# Side-chain replacements in a minibinder for dTDP-D-glucose 4,6-dehydratase

The target is dTDP-D-glucose 4,6-dehydratase from Nocardia.

Target sequence: MRVLVTGGAGFLGVHVVEQLLHQRKVAAVTVLDNCRHTAIPQALPASQRVTVVDGTVLDAGLVTELVTECEVVIHLAAETFVDASIADDELFVETNITGTAVLLRALRALGGRRLLHASTDEVFGEANAEPFTEATAYRPRNPYAATKAAADHLVRAYTTTHDLDATICHFSNLFGRWQYPEKLIPATVTRLLGGEPAQIYGSGQQSRTWLHVTDAAAGLLAALEHGAAGQSYLIGGDHELTTLEVVGRIAEHLDITVEDAASFVADRPGHDHRYWTDTSKARLELGWKPATTFDDGLADTVTWMSTHQGWWRQ

Starting binder: KRKINELTREEFAEYGKKLREENGLSDDDIDELVDEYFALVTEGKKISEKNKPKRRAFRKFLKKQLAQ

The predicted pose of the binder on its target:
């Protein structure tokens, strides 16, 4: 089995590639990545089965060449930093929507390929009394989430209209080694190690279900093996935590009081209050559940970042 | 300007000596404190609860020194 991973040099991508190489049926992995500021090609496994191609999903000729040589495409390439999308959404529209459309046109033209498409629980908007399910209506509340929702709609349309064999995975908030410090957990660790408090939007009472990145990769591979064409699966963590609870647990690991660890700033416009997922479908149909507790994954992440300080500046 | 995690082990020891002089602590107490806090900052290791209040005070001291 030959696999193309778009965004394979990104945070989730390096862990997906590592787990693909544990499968003997995987003969080759091609990584397509534009290798911009959040790319970490140095984290990719050293293997003769891995080829890295420096390029963009916007290059239709290159995408067609790479899809020609594979049976499976795992599409991870996206812009993911919510605050950047609020400030300027042009790159997000271009990468997340147009880039997905380029890939879909190649898949339609060549046929006979399977697509795993990475999405986010943020497309559902806010959870209230009920958790998100795969049937929850899309209610995106920021430009990042809107571009991911649009990409999801394009994938679903190609499944219906063109018989594309595609499966969608909606991830909850990811964390782990190699996450760029623009995201809450690595940003908090980086600031606290430097003697600065974490900057918390509003009261810090917004909550997420946190998923360790290795469990996210395992969920994606379970969807590749057991997921049905035209289906979507929520791949989410077991524990709901507020931002303040997450910061407090990092601070405890570093011997810092919550008072010293937190600085409150103006809230993000349109800040979703709660993401909460029901992963029953993934558990029953994919045989997947998180293997890493939040506390074990966090301890590993904090220790790793303490020994790899400044890794993102390379 | 400088961040706590940009200090060398030697700089930690120098600031540890300043903290000792200001608080009348023994050389052995300061050496242990400096070693524990440097390991926490550079390795993220969980350290015993014994010196936790002192490690927090040392952090506050370092923040004040580096703000000057």

All structures and binding outcomes here are computed predictions, and none has been measured in an assay.

## Arginine 59 to lysine

Arg59, in the binder's third helix, hydrogen-bonds to the backbone of target Leu192 and lies against Gly195 and Ile256. Consider lysine here, a replacement predicted to worsen binding greatly. No reliable bound arrangement emerges. The charge is unchanged, so arginine's reach or its guanidinium group probably matters.

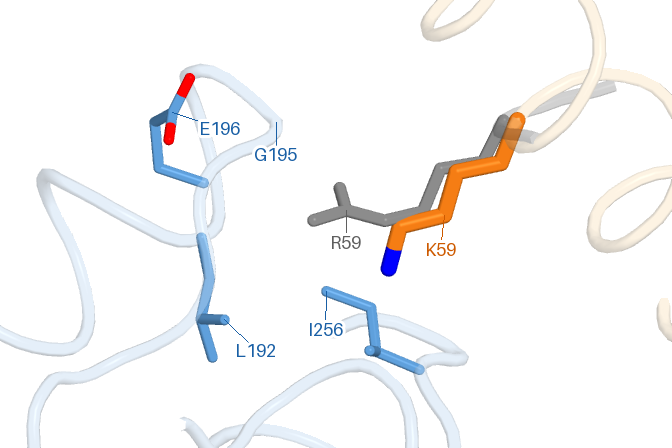
Arginine 59 to lysine, overlaid on the earlier pose, with the old side chain gray, the new one orange, and target Leu192, Gly195, Glu196 and Ile256 blue. Each close-up shows one of several predicted models, with close polar atoms joined by dashes; only those that persist from model to model count as bonds in the text.

## Isoleucine 4 to leucine and glutamate 43 to aspartate

Binder Ile4, in a loop, pairs its backbone with target Gly194 and touches Gly195, while Glu43 in helix 2 rests against target Thr307. The variant is predicted to bind far less tightly than the working design, still the starting sequence. Its placement is uncertain, and neither replacement can be blamed alone.

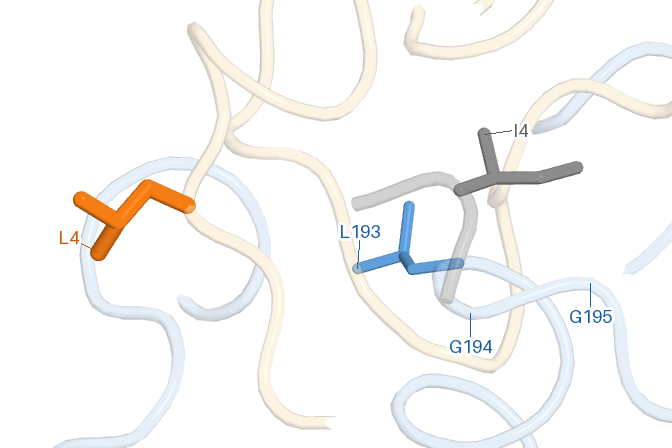
Isoleucine 4 to leucine, overlaid on the earlier pose beside target Leu193, Gly194 and Gly195.

## Arginine 59 to asparagine

A short, neutral amide replaces the binder arginine that reaches target Leu192. In predicted binding, this makes the binder far inferior to the working design. The complex has no dependable geometry, plausibly because asparagine cannot span the distance to that backbone.

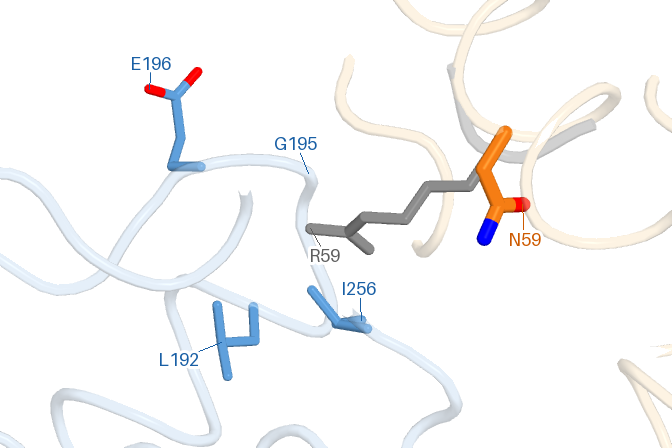
Arginine 59 to asparagine, overlaid on the earlier pose beside target Leu192, Gly195, Glu196 and Ile256.

## Glutamate 43 to glutamine and lysine 46 to arginine

Binder Glu43 touches target Thr307, and Lys46, in the following loop, leans on target His253. For this variant, predicted affinity rises, and both replacements enter the working design.

Gln43 still touches Thr307. Arg46 keeps His253, forms salt bridges with target Glu252 and Asp255, and hydrogen-bonds to the Glu252 backbone, although binder Asn5 loses its backbone bond to target Leu193. Arginine engaging the acidic patch is the likelier explanation, but this design does not separate the two replacements.

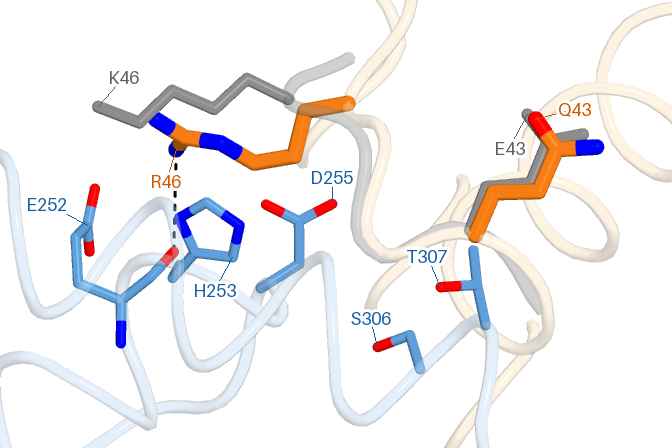
Lysine 46 to arginine and glutamate 43 to glutamine, with target Glu252, His253, Asp255, Ser306 and Thr307.

## Asparagine 5 to threonine and arginine 59 to alanine

Binder Asn5 sits in a loop against target Leu193 and Gly194 and hydrogen-bonds to Gln309, while binder Arg59 holds the Leu192 backbone. This variant's computed binding is far weaker than that of the working design. It cannot be placed with confidence. Losing Arg59 could be enough, so the effect of threonine remains unknown.

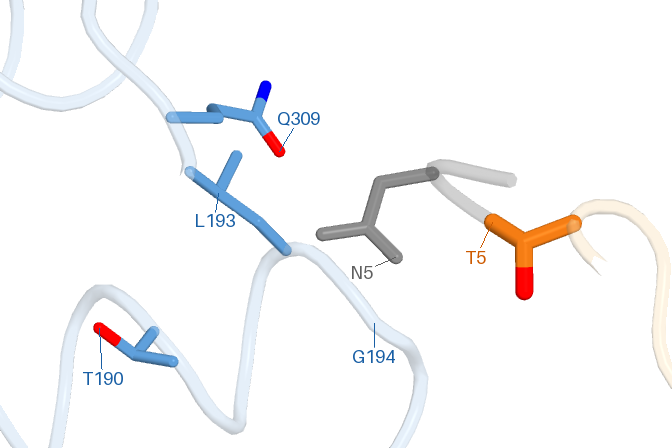
Asparagine 5 to threonine, overlaid on the earlier pose beside target Thr190, Leu193, Gly194 and Gln309.

## Threonine 42 to asparagine

Thr42, in binder helix 2, only grazes target Ser306, Thr307 and Gln309. In the prediction, asparagine appears to compromise binding severely. It grazes the same residues, so the contacts do not explain the loss.

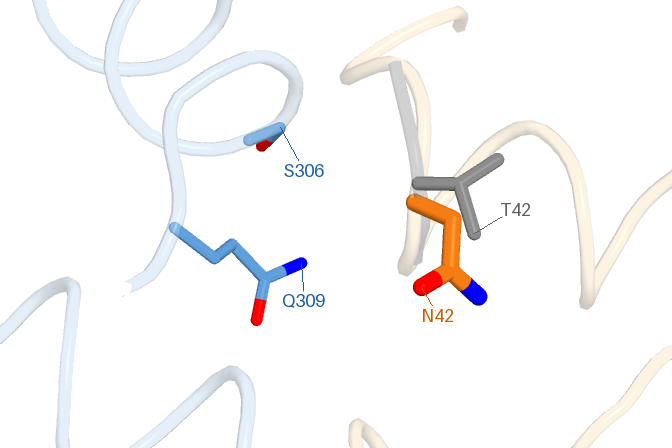
Threonine 42 to asparagine, with target Ser306 and Gln309.

## Lysine 63 to isoleucine

Lys63, in binder helix 3, just brushes target Gly195. Consider isoleucine in its place, which is predicted to improve binding and is carried forward.

Ile63 settles against Gly195, where the backbone left exposed by glycine may suit a nonpolar side chain. Elsewhere, binder Lys60 gains a salt bridge to target Asp260 and Arg46 loses its bond to the Glu252 backbone, so the effect may not be wholly local.

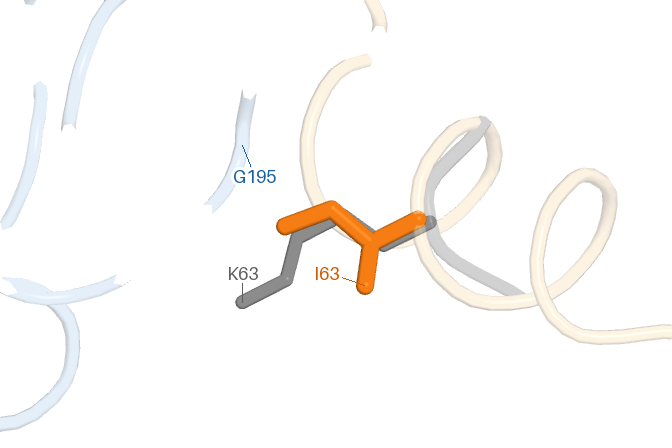
Lysine 63 to isoleucine, with target Gly195.

## Glutamine 65 to glutamate

Gln65, late in binder helix 3, has no lasting contact with the target. The variant is predicted to bind about as tightly as the working design, which keeps Gln65. Glutamate finds no partner either.

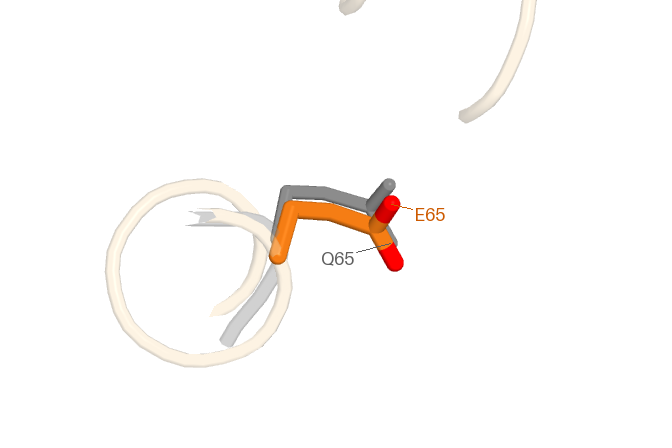
Glutamine 65 to glutamate, with no target residue near enough to draw.

## Lysine 50 to glutamate

Lys50, early in binder helix 3, likewise makes no persistent target contact. In predicted binding, reversing its charge makes the binder superior to the working design, and Glu50 is kept.

Glu50 also stays clear of the target, but binder Arg46 regains its bond to the Glu252 backbone and its contact with Asp255. An acid among so many basic side chains might steady this part of the binder, though no direct contact accounts for the gain.

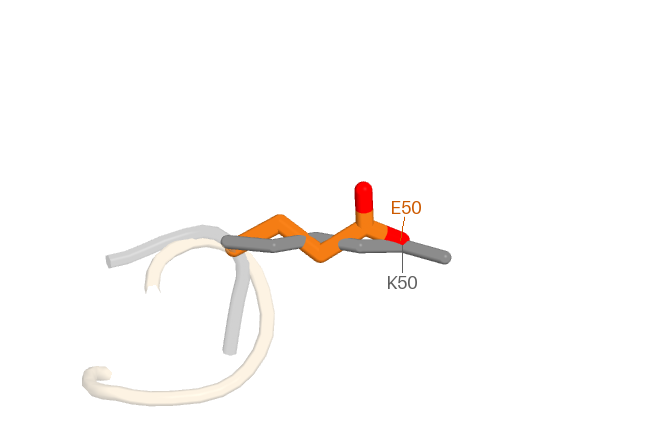
Lysine 50 to glutamate, with no target residue near enough to draw.

## Lysine 3 to glycine

Lys3, in the binder's opening loop, lies against target Gly194 and forms a salt bridge with Glu196. For the glycine variant, predicted affinity falls. Gly3 scarcely reaches Gly194, and the salt bridge is gone. Those losses, perhaps with a looser loop, seem to outweigh the backbone bond that binder Asn5 recovers with target Leu193.

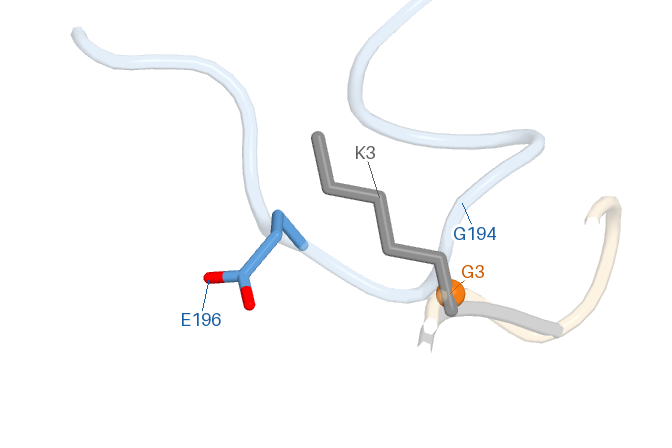
Lysine 3 to glycine, with target Gly194 and Glu196.

## Phenylalanine 12 to methionine and leucine 25 to isoleucine

Neither Phe12 in binder helix 1 nor Leu25 in the next loop consistently meets the target. This variant's modelled binding is on par with that of the working design, and it is not adopted. Both new side chains remain nonpolar and off the interface, which may be why the pair is tolerated.

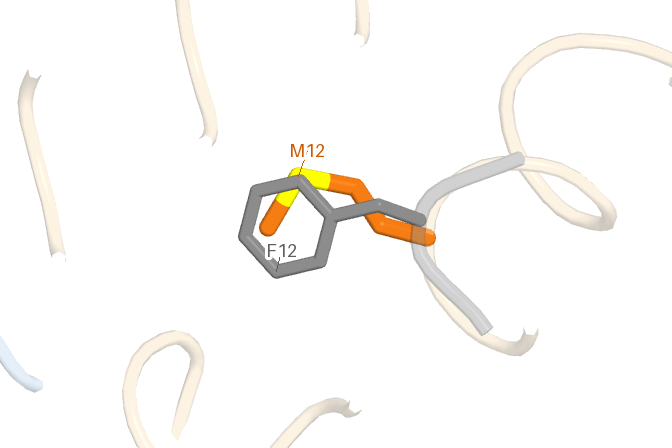
Phenylalanine 12 to methionine, with no target residue near enough to draw.

## Leucine 40 to isoleucine

Leu40, in binder helix 2, nestles against target Leu254 and Asp255. As computed, isoleucine appears to compromise binding. Ile40 touches the same residues, but binder Arg46 loses its backbone bond to target Glu252, and binder Glu49 comes close to that same acid. Branching nearer the main chain may shift the fit enough to bring like charges together.

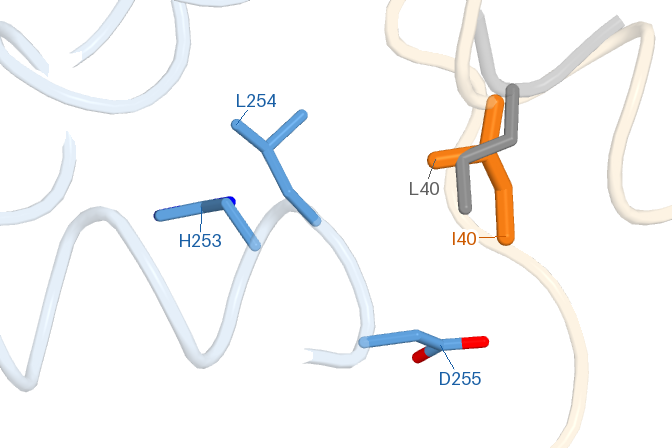
Leucine 40 to isoleucine, with target His253, Leu254 and Asp255.

## Glutamine 43 to glutamate

Binder Gln43 now only skims target Thr303, Ser306 and Thr307. Consider restoring glutamate, which is predicted to leave binding about the same, so Gln43 stays. The contacts remain equally faint. This suggests that Arg46 supplied the gain when positions 43 and 46 changed together.

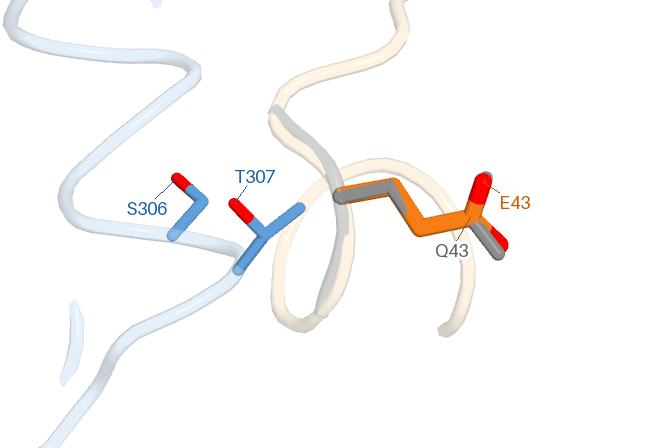
Glutamine 43 to glutamate, with target Ser306 and Thr307.

## Lysine 52 to leucine

Lys52, in binder helix 3, forms a salt bridge with target Glu252 and touches Asp255. The leucine variant is predicted to bind less tightly than the working design. Leu52 still touches Asp255 but cannot pair with Glu252, and binder Arg46 loses its backbone bond there. This acidic surface probably needs the charge as well as the bulk.

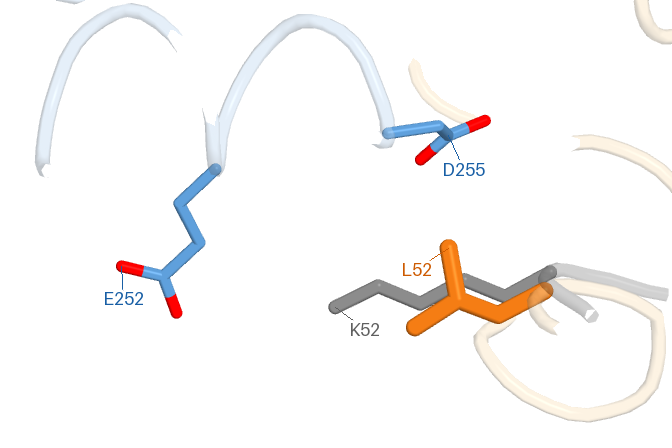
Lysine 52 to leucine, with target Glu252 and Asp255.

## Arginine 56 to tyrosine

Binder Arg56, a turn further along, forms a salt bridge with target Glu252 and hydrogen-bonds to the Asp255 backbone. In predicted binding, tyrosine makes the binder inferior to the working design.

Tyr56 instead lies against target Ile256, Thr257 and Asp260, hydrogen-bonding to the last. Binder Arg46 gains a salt bridge to Asp255 but loses its bond to the Glu252 backbone. The new contacts apparently do not repay the lost ones.

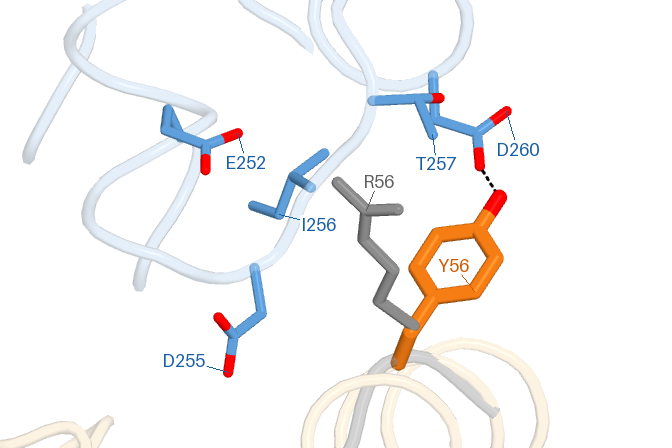
Arginine 56 to tyrosine, with target Glu252, Asp255, Ile256, Thr257 and Asp260.

## Arginine 59 to glutamate

An acid replaces binder Arg59, which contacts target Leu192, Gly195 and Ile256. For this variant, predicted affinity falls steeply, and no trustworthy pose remains. Glutamate cannot donate a side-chain hydrogen bond to a backbone carbonyl. With lysine and asparagine also faring badly, the site seems to need both arginine's length and its donor geometry.

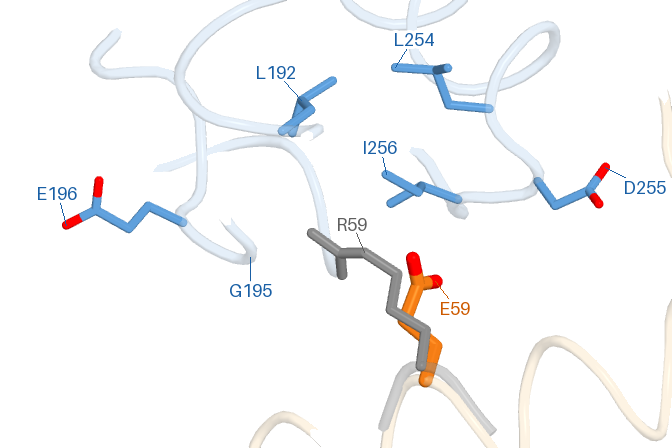
Arginine 59 to glutamate, overlaid on the earlier pose beside target Leu192, Gly195, Glu196, Leu254, Asp255 and Ile256.

## The final design and what the target favors

The best design carries Gln43, Arg46, Glu50 and Ile63. It is predicted to bind far better than the start, with a confidently modelled interface.

Final binder: KRKINELTREEFAEYGKKLREENGLSDDDIDELVDEYFALVTQGKRISEENKPKRRAFRKFLIKQLAQ

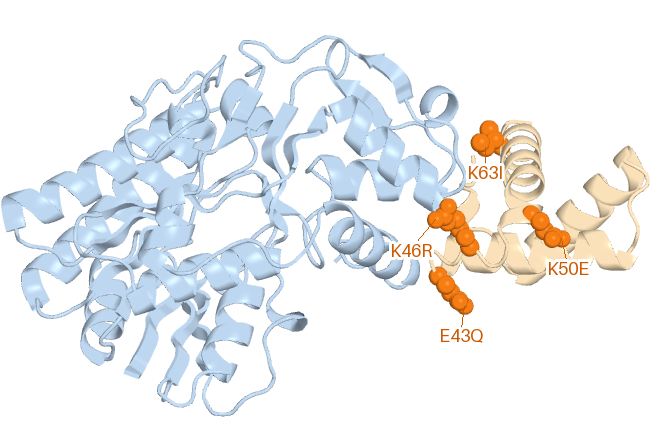
The final complex, with the target pale blue, the binder pale orange, and side chains that differ from the start as orange spheres.

The predictions favor a basic binder face against target Glu252 and Asp255, supplied by Arg46, Lys52, Arg55 and Arg56, with Lys60 reaching target Asp260. The roles of Arg55 and Lys60 rest on contacts alone. Along target Leu192 to Glu196, they favor arginine at binder position 59, nonpolar isoleucine at 63 and lysine at 3, beside the backbone bond from Ile4 to Gly194. Binder Asn5 and the Val41 backbone hold target Gln309, leucine at 40 suits target Leu254, and glutamate at 50 seems to help indirectly.

Above all, the predictions argue against replacing Arg59, even with lysine. They also disfavor giving up the basic side chains at 3, 52 and 56, and warn that mild-looking replacements such as isoleucine at 40 or asparagine at 42 can be costly.